Designing an antibody against an anti-sigma factor antagonist

The target, an anti-sigma factor antagonist from Ectothiorhodospiraceae: MPLTTSYSDEDGELIIRISGQFDFGLHRDFRDAYRNATGVRRFVVDLADTEYMDSSALGMLLLLREHAESHSSQVELRNVSGELERILRIANFHQLFPMRN

The starting antibody Fv: VH: QVQLVQSGAEVRKPGASVKVSCKASGDTFKLDVISWVRQAPGQGLEWMGSIDALFDRAAYAQKFQGRVTITADESTSTAYMELSSLRSEDTAIYYCARKSIERLWFDSWGKGTLVTVSS VL: DIQMTQSPSTLSASIGDRVTITCRASEGIDGVLAWYQQKPGKAPKLLIYKASRLESGAPSRFSGSGSGTDFTLTISSLQPDDFATYYCQQVLEFPYTFGGGTKLEIK

Here is the predicted structure of the unmutated complex.
Amino acid sequence: MPLTTSYSDEDGELIIRISGQFDFGLHRDFRDAYRNATGVRRFVVDLADTEYMDSSALGMLLLLREHAESHSSQVELRNVSGELERILRIANFHQLFPMRN
Amino acid sequence: QVQLVQSGAEVRKPGASVKVSCKASGDTFKLDVISWVRQAPGQGLEWMGSIDALFDRAAYAQKFQGRVTITADESTSTAYMELSSLRSEDTAIYYCARKSIERLWFDSWGKGTLVTVSS
Amino acid sequence: DIQMTQSPSTLSASIGDRVTITCRASEGIDGVLAWYQQKPGKAPKLLIYKASRLESGAPSRFSGSGSGTDFTLTISSLQPDDFATYYCQQVLEFPYTFGGGTKLEIK
Repeated sequence: MPLTTSYSDEDGELIIRISGQFDFGLHRDFRDAYRNATGVRRFVVDLADTEYMDSSALGMLLLLREHAESHSSQVELRNVSGELERILRIANFHQLFPMRN
Repeated sequence: QVQLVQSGAEVRKPGASVKVSCKASGDTFKLDVISWVRQAPGQGLEWMGSIDALFDRAAYAQKFQGRVTITADESTSTAYMELSSLRSEDTAIYYCARKSIERLWFDSWGKGTLVTVSS
Repeated sequence: DIQMTQSPSTLSASIGDRVTITCRASEGIDGVLAWYQQKPGKAPKLLIYKASRLESGAPSRFSGSGSGTDFTLTISSLQPDDFATYYCQQVLEFPYTFGGGTKLEIK
């Protein structure tokens, strides 16, 4: 499944896992993963199994960040490595999102 | 503050093509997203498509799919929009508009390029 | 595609008036909406972003509000420089559609 979600009651985290292509094809699924969530302390985008990312994906992360700020929540990128990390740093997204393992 | 300098006015016959350029000032073009928006005389704004220089990928409104090609040349900090199979209805001012890839909002616009399609 | 419907298409008002222009999206857009001002012969200019945030350099008499599908642009006290055409635009998803515009004219 290209996008899955899970919620950790213990940590107050909504985890959005992206597998394969993180591109415009996920736009509606990505938005649906978070837009109605309540009581979330932190949104996590887990990129461990992500193979590709484009400008649509960057836009989706920005939209999530705007949503989180409106709800006093945080956004963090997790398991970023390789080419994805290079892209995010070129786009200065490391200044916008904590990046954790 | 990015300035966008567009190429000059064009006159074409129906069936021809036109290519409009949009040169961005400064050194941030790699991180820019450029949209093309047109406005027919007395009409509203119509989004045609966008390109981001980082990924060199374009997206198009379905109305223009197959007739429009949007490209970027990072070495000259210039985006291009080419519209083919021109019709009189394509007479319009063609604007480029820009945002940084780290923002959602288009905050700079070119002055527009008038394209006139007449017999 | 997300359709953006502006009303009114033309609005006549006097200097000093409070003016309200509306924009409705065909589905919820999470406040991902911009307002532009366009004067005759000029390019559009970003005025309001994220539905309610005033762009740097825009006069404070402009404000935006709304969420979901219904949005408004308000000018608290109309000035001569404000006679122009105003457009809303959703920037949530391609195609980034504009409203039809509202031409604000001197009464």

The site is mostly helical. It offers nonpolar side chains, including F24, L58, L63, I87 and I90, alongside polar ones such as H27, R28, R31, S55 and E66, with D23 and Y52 to D54 in loops. Antibody residues are marked HC (heavy chain) or LC (light chain) and numbered sequentially along each chain; unmarked residues belong to the target.

All structures and outcomes here are computed predictions, not measurements. Each mutant is made from, and compared with, the current lead, initially the starting design.

We begin with HC F55L and LC F94M. HC F55, in CDR-H2, lies against M53, D54, S55, L58 and I87, while LC F94, in CDR-L3, rests on F24. The mutant ranks far worse. Leucine keeps only D54 and I87, and methionine finds no steady partner. Lost packing is a likely cause, though either change could be responsible.

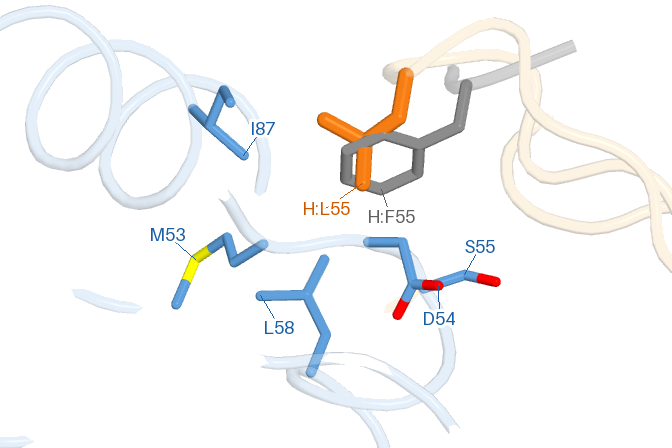
HC F55L near M53, D54, S55, L58 and I87, with the old side chain gray, the new one orange and target residues blue. Throughout, dashed lines are the polar contacts of just the one model drawn; the text follows the consensus of the predictions, so the two can differ.

HC I101V shortens a CDR-H3 side chain that touches L58 and A91. This is predicted to weaken binding. Valine holds A91 but loses L58, suggesting that the position needs more reach.

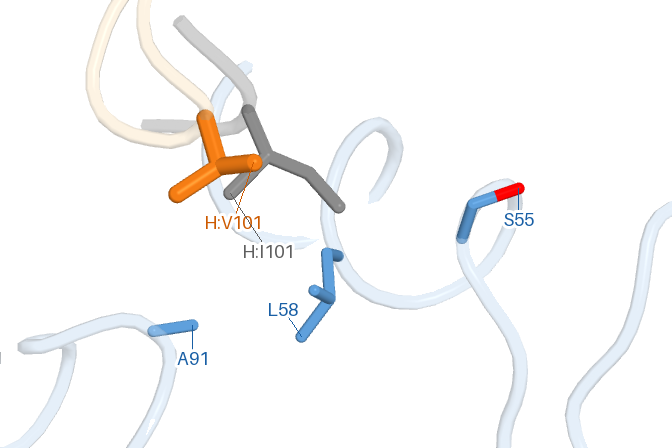
HC I101V beside S55, L58 and A91.

Next come HC K99R and LC E93M. The lysine has no steady contact; the glutamate hydrogen-bonds to H27 and forms a salt bridge with R28. By the model, this mutant is more likely to bind, and it becomes the current lead. Arginine grazes S55, and methionine lies along H27 and R28. HC L54 also gains I87 and I90, and HC A59 gains F24. Added nonpolar packing may outweigh the lost charge pairing, but neither change can be credited alone.

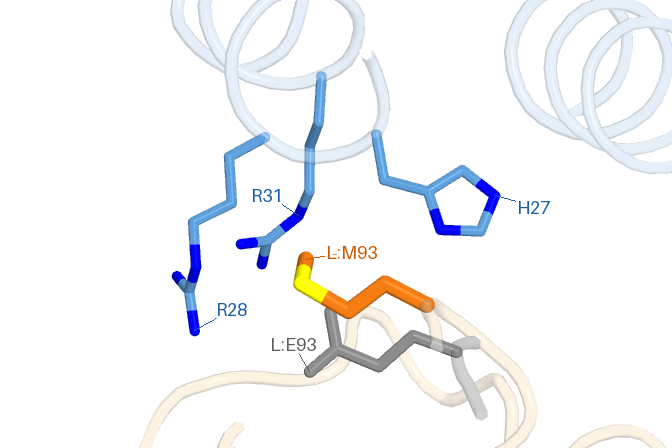
LC E93M beside H27, R28 and R31.

HC F55L is now paired with LC E27A. The phenylalanine still covers the patch around M53 and L58, and the CDR-L1 glutamate forms salt bridges with R28 and R31. The pair ranks far worse. The model cannot place the antibody with confidence, so there are no new contacts to interpret.

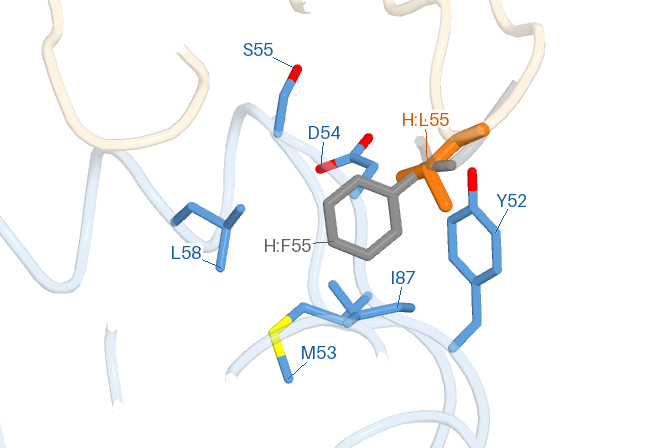
HC F55L with Y52, M53, D54, S55, L58 and I87.

HC F55M replaces the same ring, spanning M53, D54, S55, L58 and I87, with a flexible chain. The mutant ranks worse. Methionine retains all but S55, so a flat, rigid ring probably fills this patch better than an aliphatic chain does.

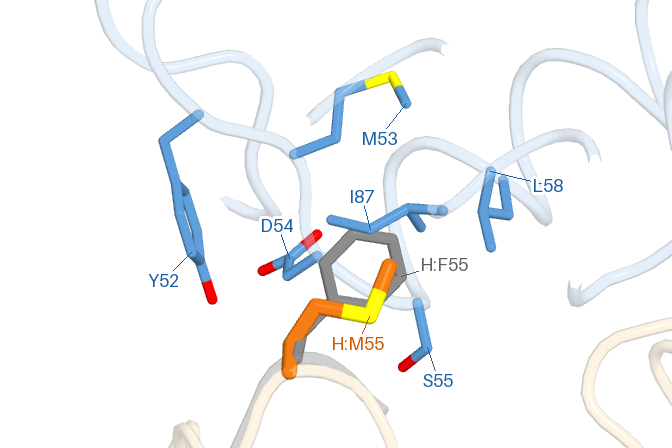
HC F55M against Y52, M53, D54, S55, L58 and I87.

Another mutant combines HC F55Y, HC I101L and LC L92M. Besides the HC F55 patch, this involves HC I101, now on S55 and L58, and LC L92, on R31. Together they are predicted to weaken binding. The new leucine adds A91 and the methionine adds L63, but tyrosine loses L58. Its hydroxyl may fit poorly, although the three effects cannot be separated.

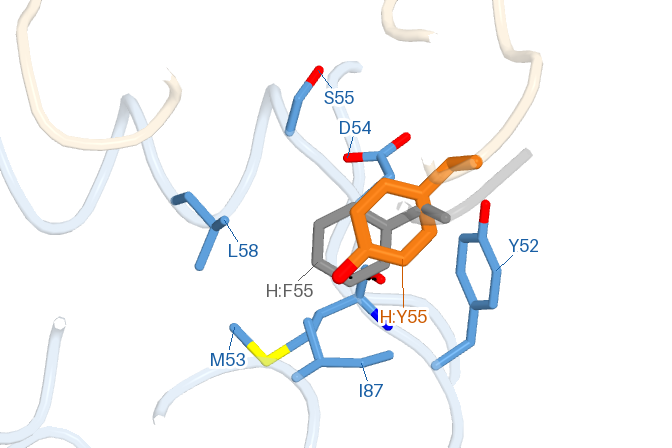
HC F55Y among Y52, M53, D54, S55, L58 and I87.

LC G28A adds a methyl group to a CDR-L1 residue that makes a backbone hydrogen bond with R31. The ranking is essentially unchanged, and the lead keeps its glycine. The bond survives, as expected for one that needs no side chain.

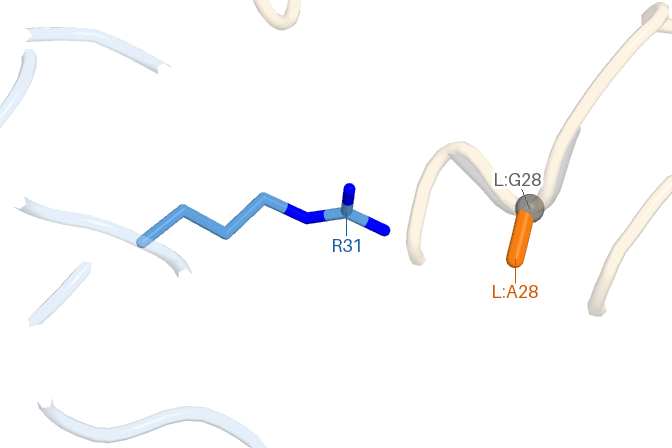
LC G28A next to R31.

HC R99Y puts a ring into CDR-H3 where arginine only brushes S55. The model finds this mutant far less likely to bind. Tyrosine has no steady target contact, and contacts elsewhere disappear, including HC L31 with I90 and HC L104 with G59. Perhaps this position supports the loop's shape, which long, flexible lysine or arginine allows and a ring disturbs.

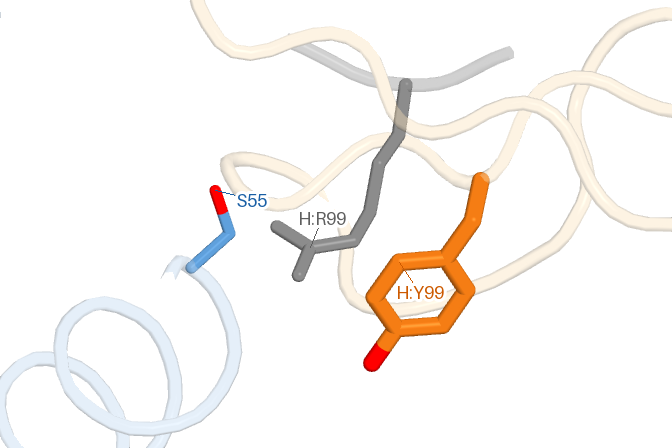
HC R99Y near S55.

HC A59G, LC D30A and LC K50I arrive together. The original residues respectively pack on F24, pair with R31 and pair with E66. This mutant ranks far worse. The antibody shifts, glycine and isoleucine make no steady contact, and LC A30 forms a backbone hydrogen bond with E66. The lost salt bridges may have held the light chain in position, though the glycine could also contribute.

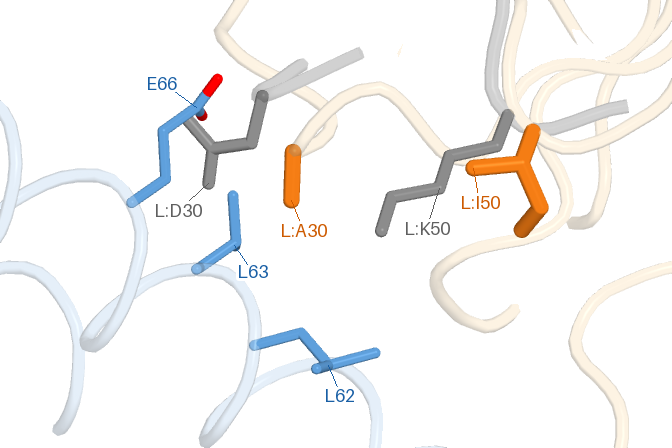
LC D30A and LC K50I near L62, L63 and E66, with the old binder laid onto the new pose.

LC L92F enlarges the CDR-L3 leucine that rests on R31. Predicted binding weakens. The ring keeps R31 and reaches L63, but the LC D30 salt bridge to R31 and the HC A59 contact with F24 are lost. Its bulk may unsettle the surrounding fit.

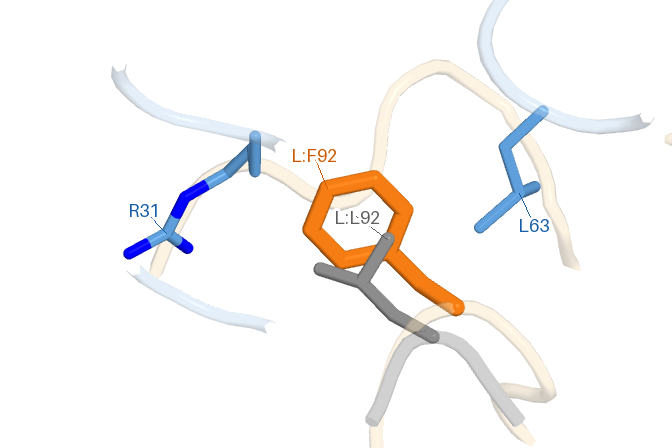
LC L92F with R31 and L63.

Now consider LC I29Y, LC L92I and LC F94H. LC I29 grazes R31, and LC L92 packs against it. LC F94 touches F24, H27 and S56, with a backbone hydrogen bond to H27. The combination is far less likely to bind, by the model. Tyrosine still only grazes R31, isoleucine trades R31 for L63, and histidine loses the hydrogen bond and merely skims F24, S55 and S56. A polar ring may suit F24 poorly, but no change is isolated.

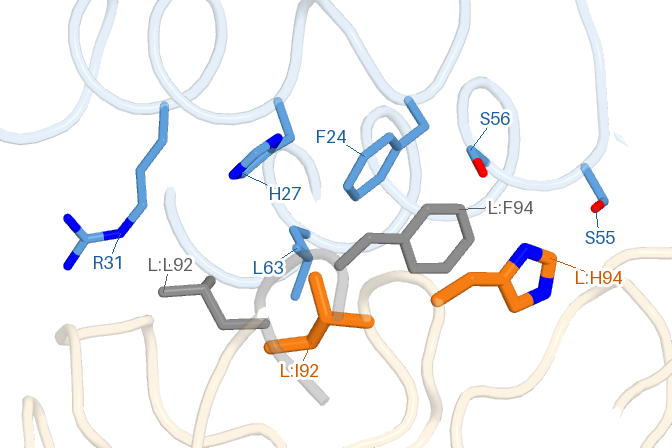
LC F94H and LC L92I with F24, H27, R31, S55, S56 and L63.

HC V33H accompanies HC I101V. The CDR-H1 valine lightly touches S55, and the isoleucine packs on S55 and L58. The mutant ranks worse. Histidine gains a hydrogen bond to S55, while the new valine keeps only L58. Since HC I101V also ranks worse alone in the starting design, the shortening is a plausible cause.

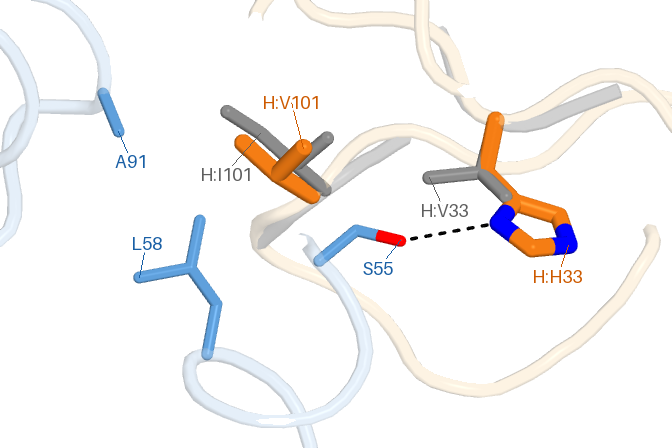
HC I101V and HC V33H near S55, L58 and A91.

LC L92H swaps the leucine on R31 for a polar ring. This is predicted to weaken binding. Histidine both packs on R31 and hydrogen-bonds to it, but LC E27 loses R28 while gaining R35, and heavy-chain contacts with I90 and G59 disappear. As with phenylalanine, a local gain seems to come at a cost elsewhere.

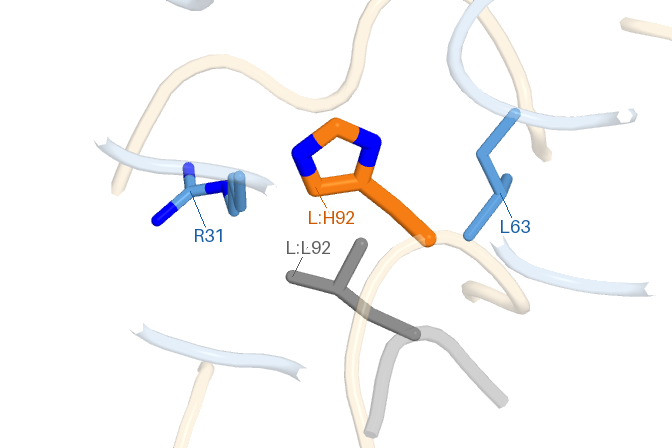
LC L92H beside R31 and L63.

HC A58S and HC I101H alter a residue that skims F24 and one that packs on S55 and L58. The mutant ranks about level with the current lead, which stays. Serine has no steady contact, and histidine touches L58 and A91. Reach may matter more at HC 101 than strictly nonpolar character, although the two changes could offset each other.

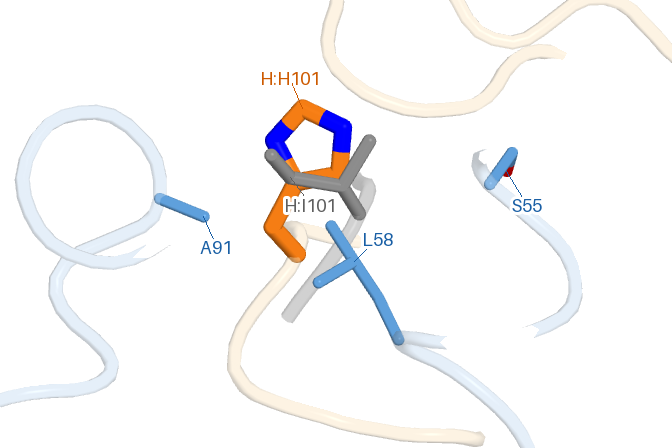
HC I101H with S55, L58 and A91.

HC R103S removes a long, charged CDR-H3 side chain that only brushes L62. The change is predicted to strengthen binding and is carried forward. Serine touches L62 just as lightly, and HC E102 loses a hydrogen bond to N92, so the contacts do not explain the gain. Possibly an unpaired charge is unwelcome beside this nonpolar surface.

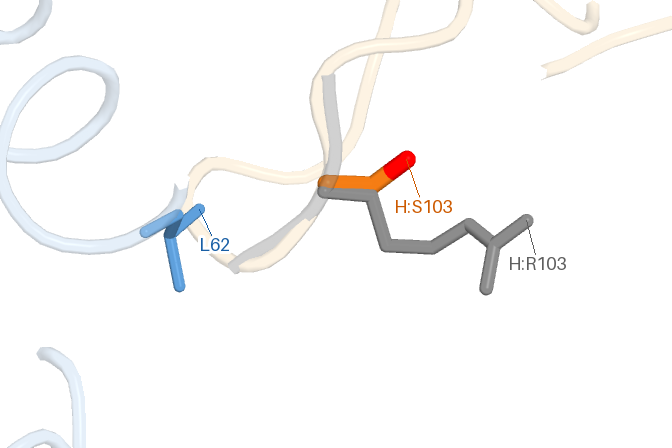
HC R103S near L62.

HC K30I, LC V91A and LC F94L are then made together. The CDR-H1 lysine packs on I90, the valine has no steady contact, and the phenylalanine touches F24, H27 and S56. The mutant ranks better and becomes the current lead. Isoleucine only grazes I90, and alanine makes no steady contact. Leucine loses S56 but retains F24, H27 and the backbone hydrogen bond. It appears to be an adequate substitute, but the contacts do not reveal the source of the improvement.

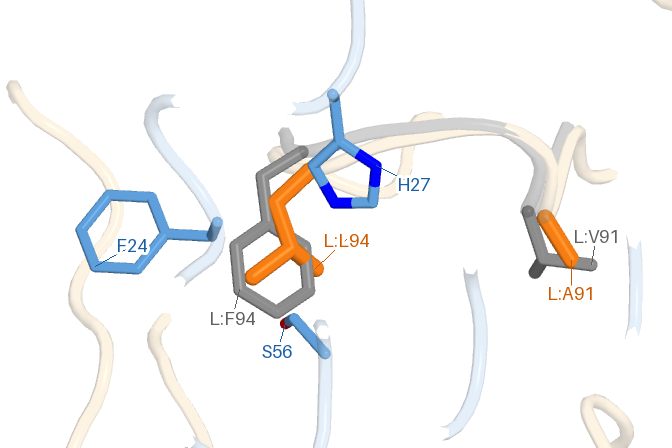
LC F94L and LC V91A with F24, H27 and S56.

This is the best design overall and ranks far better than the start, with a confidently predicted interface. It carries HC K30I, HC K99R, HC R103S, LC V91A, LC E93M and LC F94L.

Its sequence: VH: QVQLVQSGAEVRKPGASVKVSCKASGDTFILDVISWVRQAPGQGLEWMGSIDALFDRAAYAQKFQGRVTITADESTSTAYMELSSLRSEDTAIYYCARRSIESLWFDSWGKGTLVTVSS VL: DIQMTQSPSTLSASIGDRVTITCRASEGIDGVLAWYQQKPGKAPKLLIYKASRLESGAPSRFSGSGSGTDFTLTISSLQPDDFATYYCQQALMLPYTFGGGTKLEIK

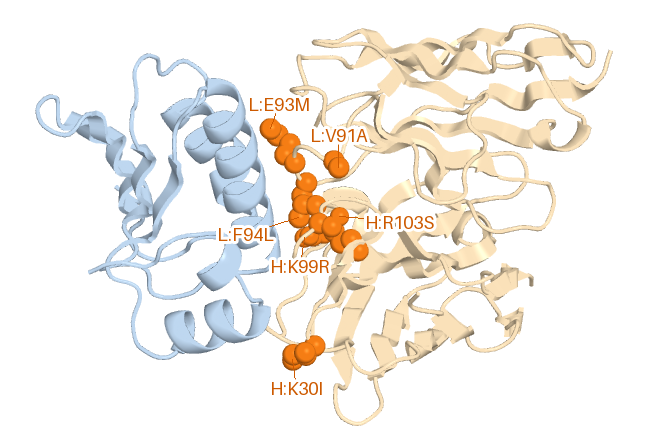
The final complex, with the target pale blue, the binder pale orange and side chains that differ from the start as orange spheres.

For this target, the predictions favor broad nonpolar packing supported by paired charges. On the heavy chain, they favor phenylalanine at HC 55 over M53, L58 and I87, and a side chain longer than valine at HC 101 beside L58. HC L31 and HC L54 cover I90, and HC L104 meets G59 and L63, though these positions are untested. Arginine suits HC 99, and serine is preferred to arginine at HC 103.

On the light chain, the favored design has leucine at LC 92 against R31, methionine at LC 93 along H27 and R28, and leucine at LC 94 on F24. It keeps the salt bridges from LC E27 to R28, LC D30 to R31 and LC K50 to E66. Apart from LC 92, the evidence for these comes from combined changes.

The predictions argue against replacing HC F55, shortening HC I101, and placing tyrosine at HC 99 or a ring at LC 92. They also advise caution in removing paired charges or in trusting a new contact that costs others nearby.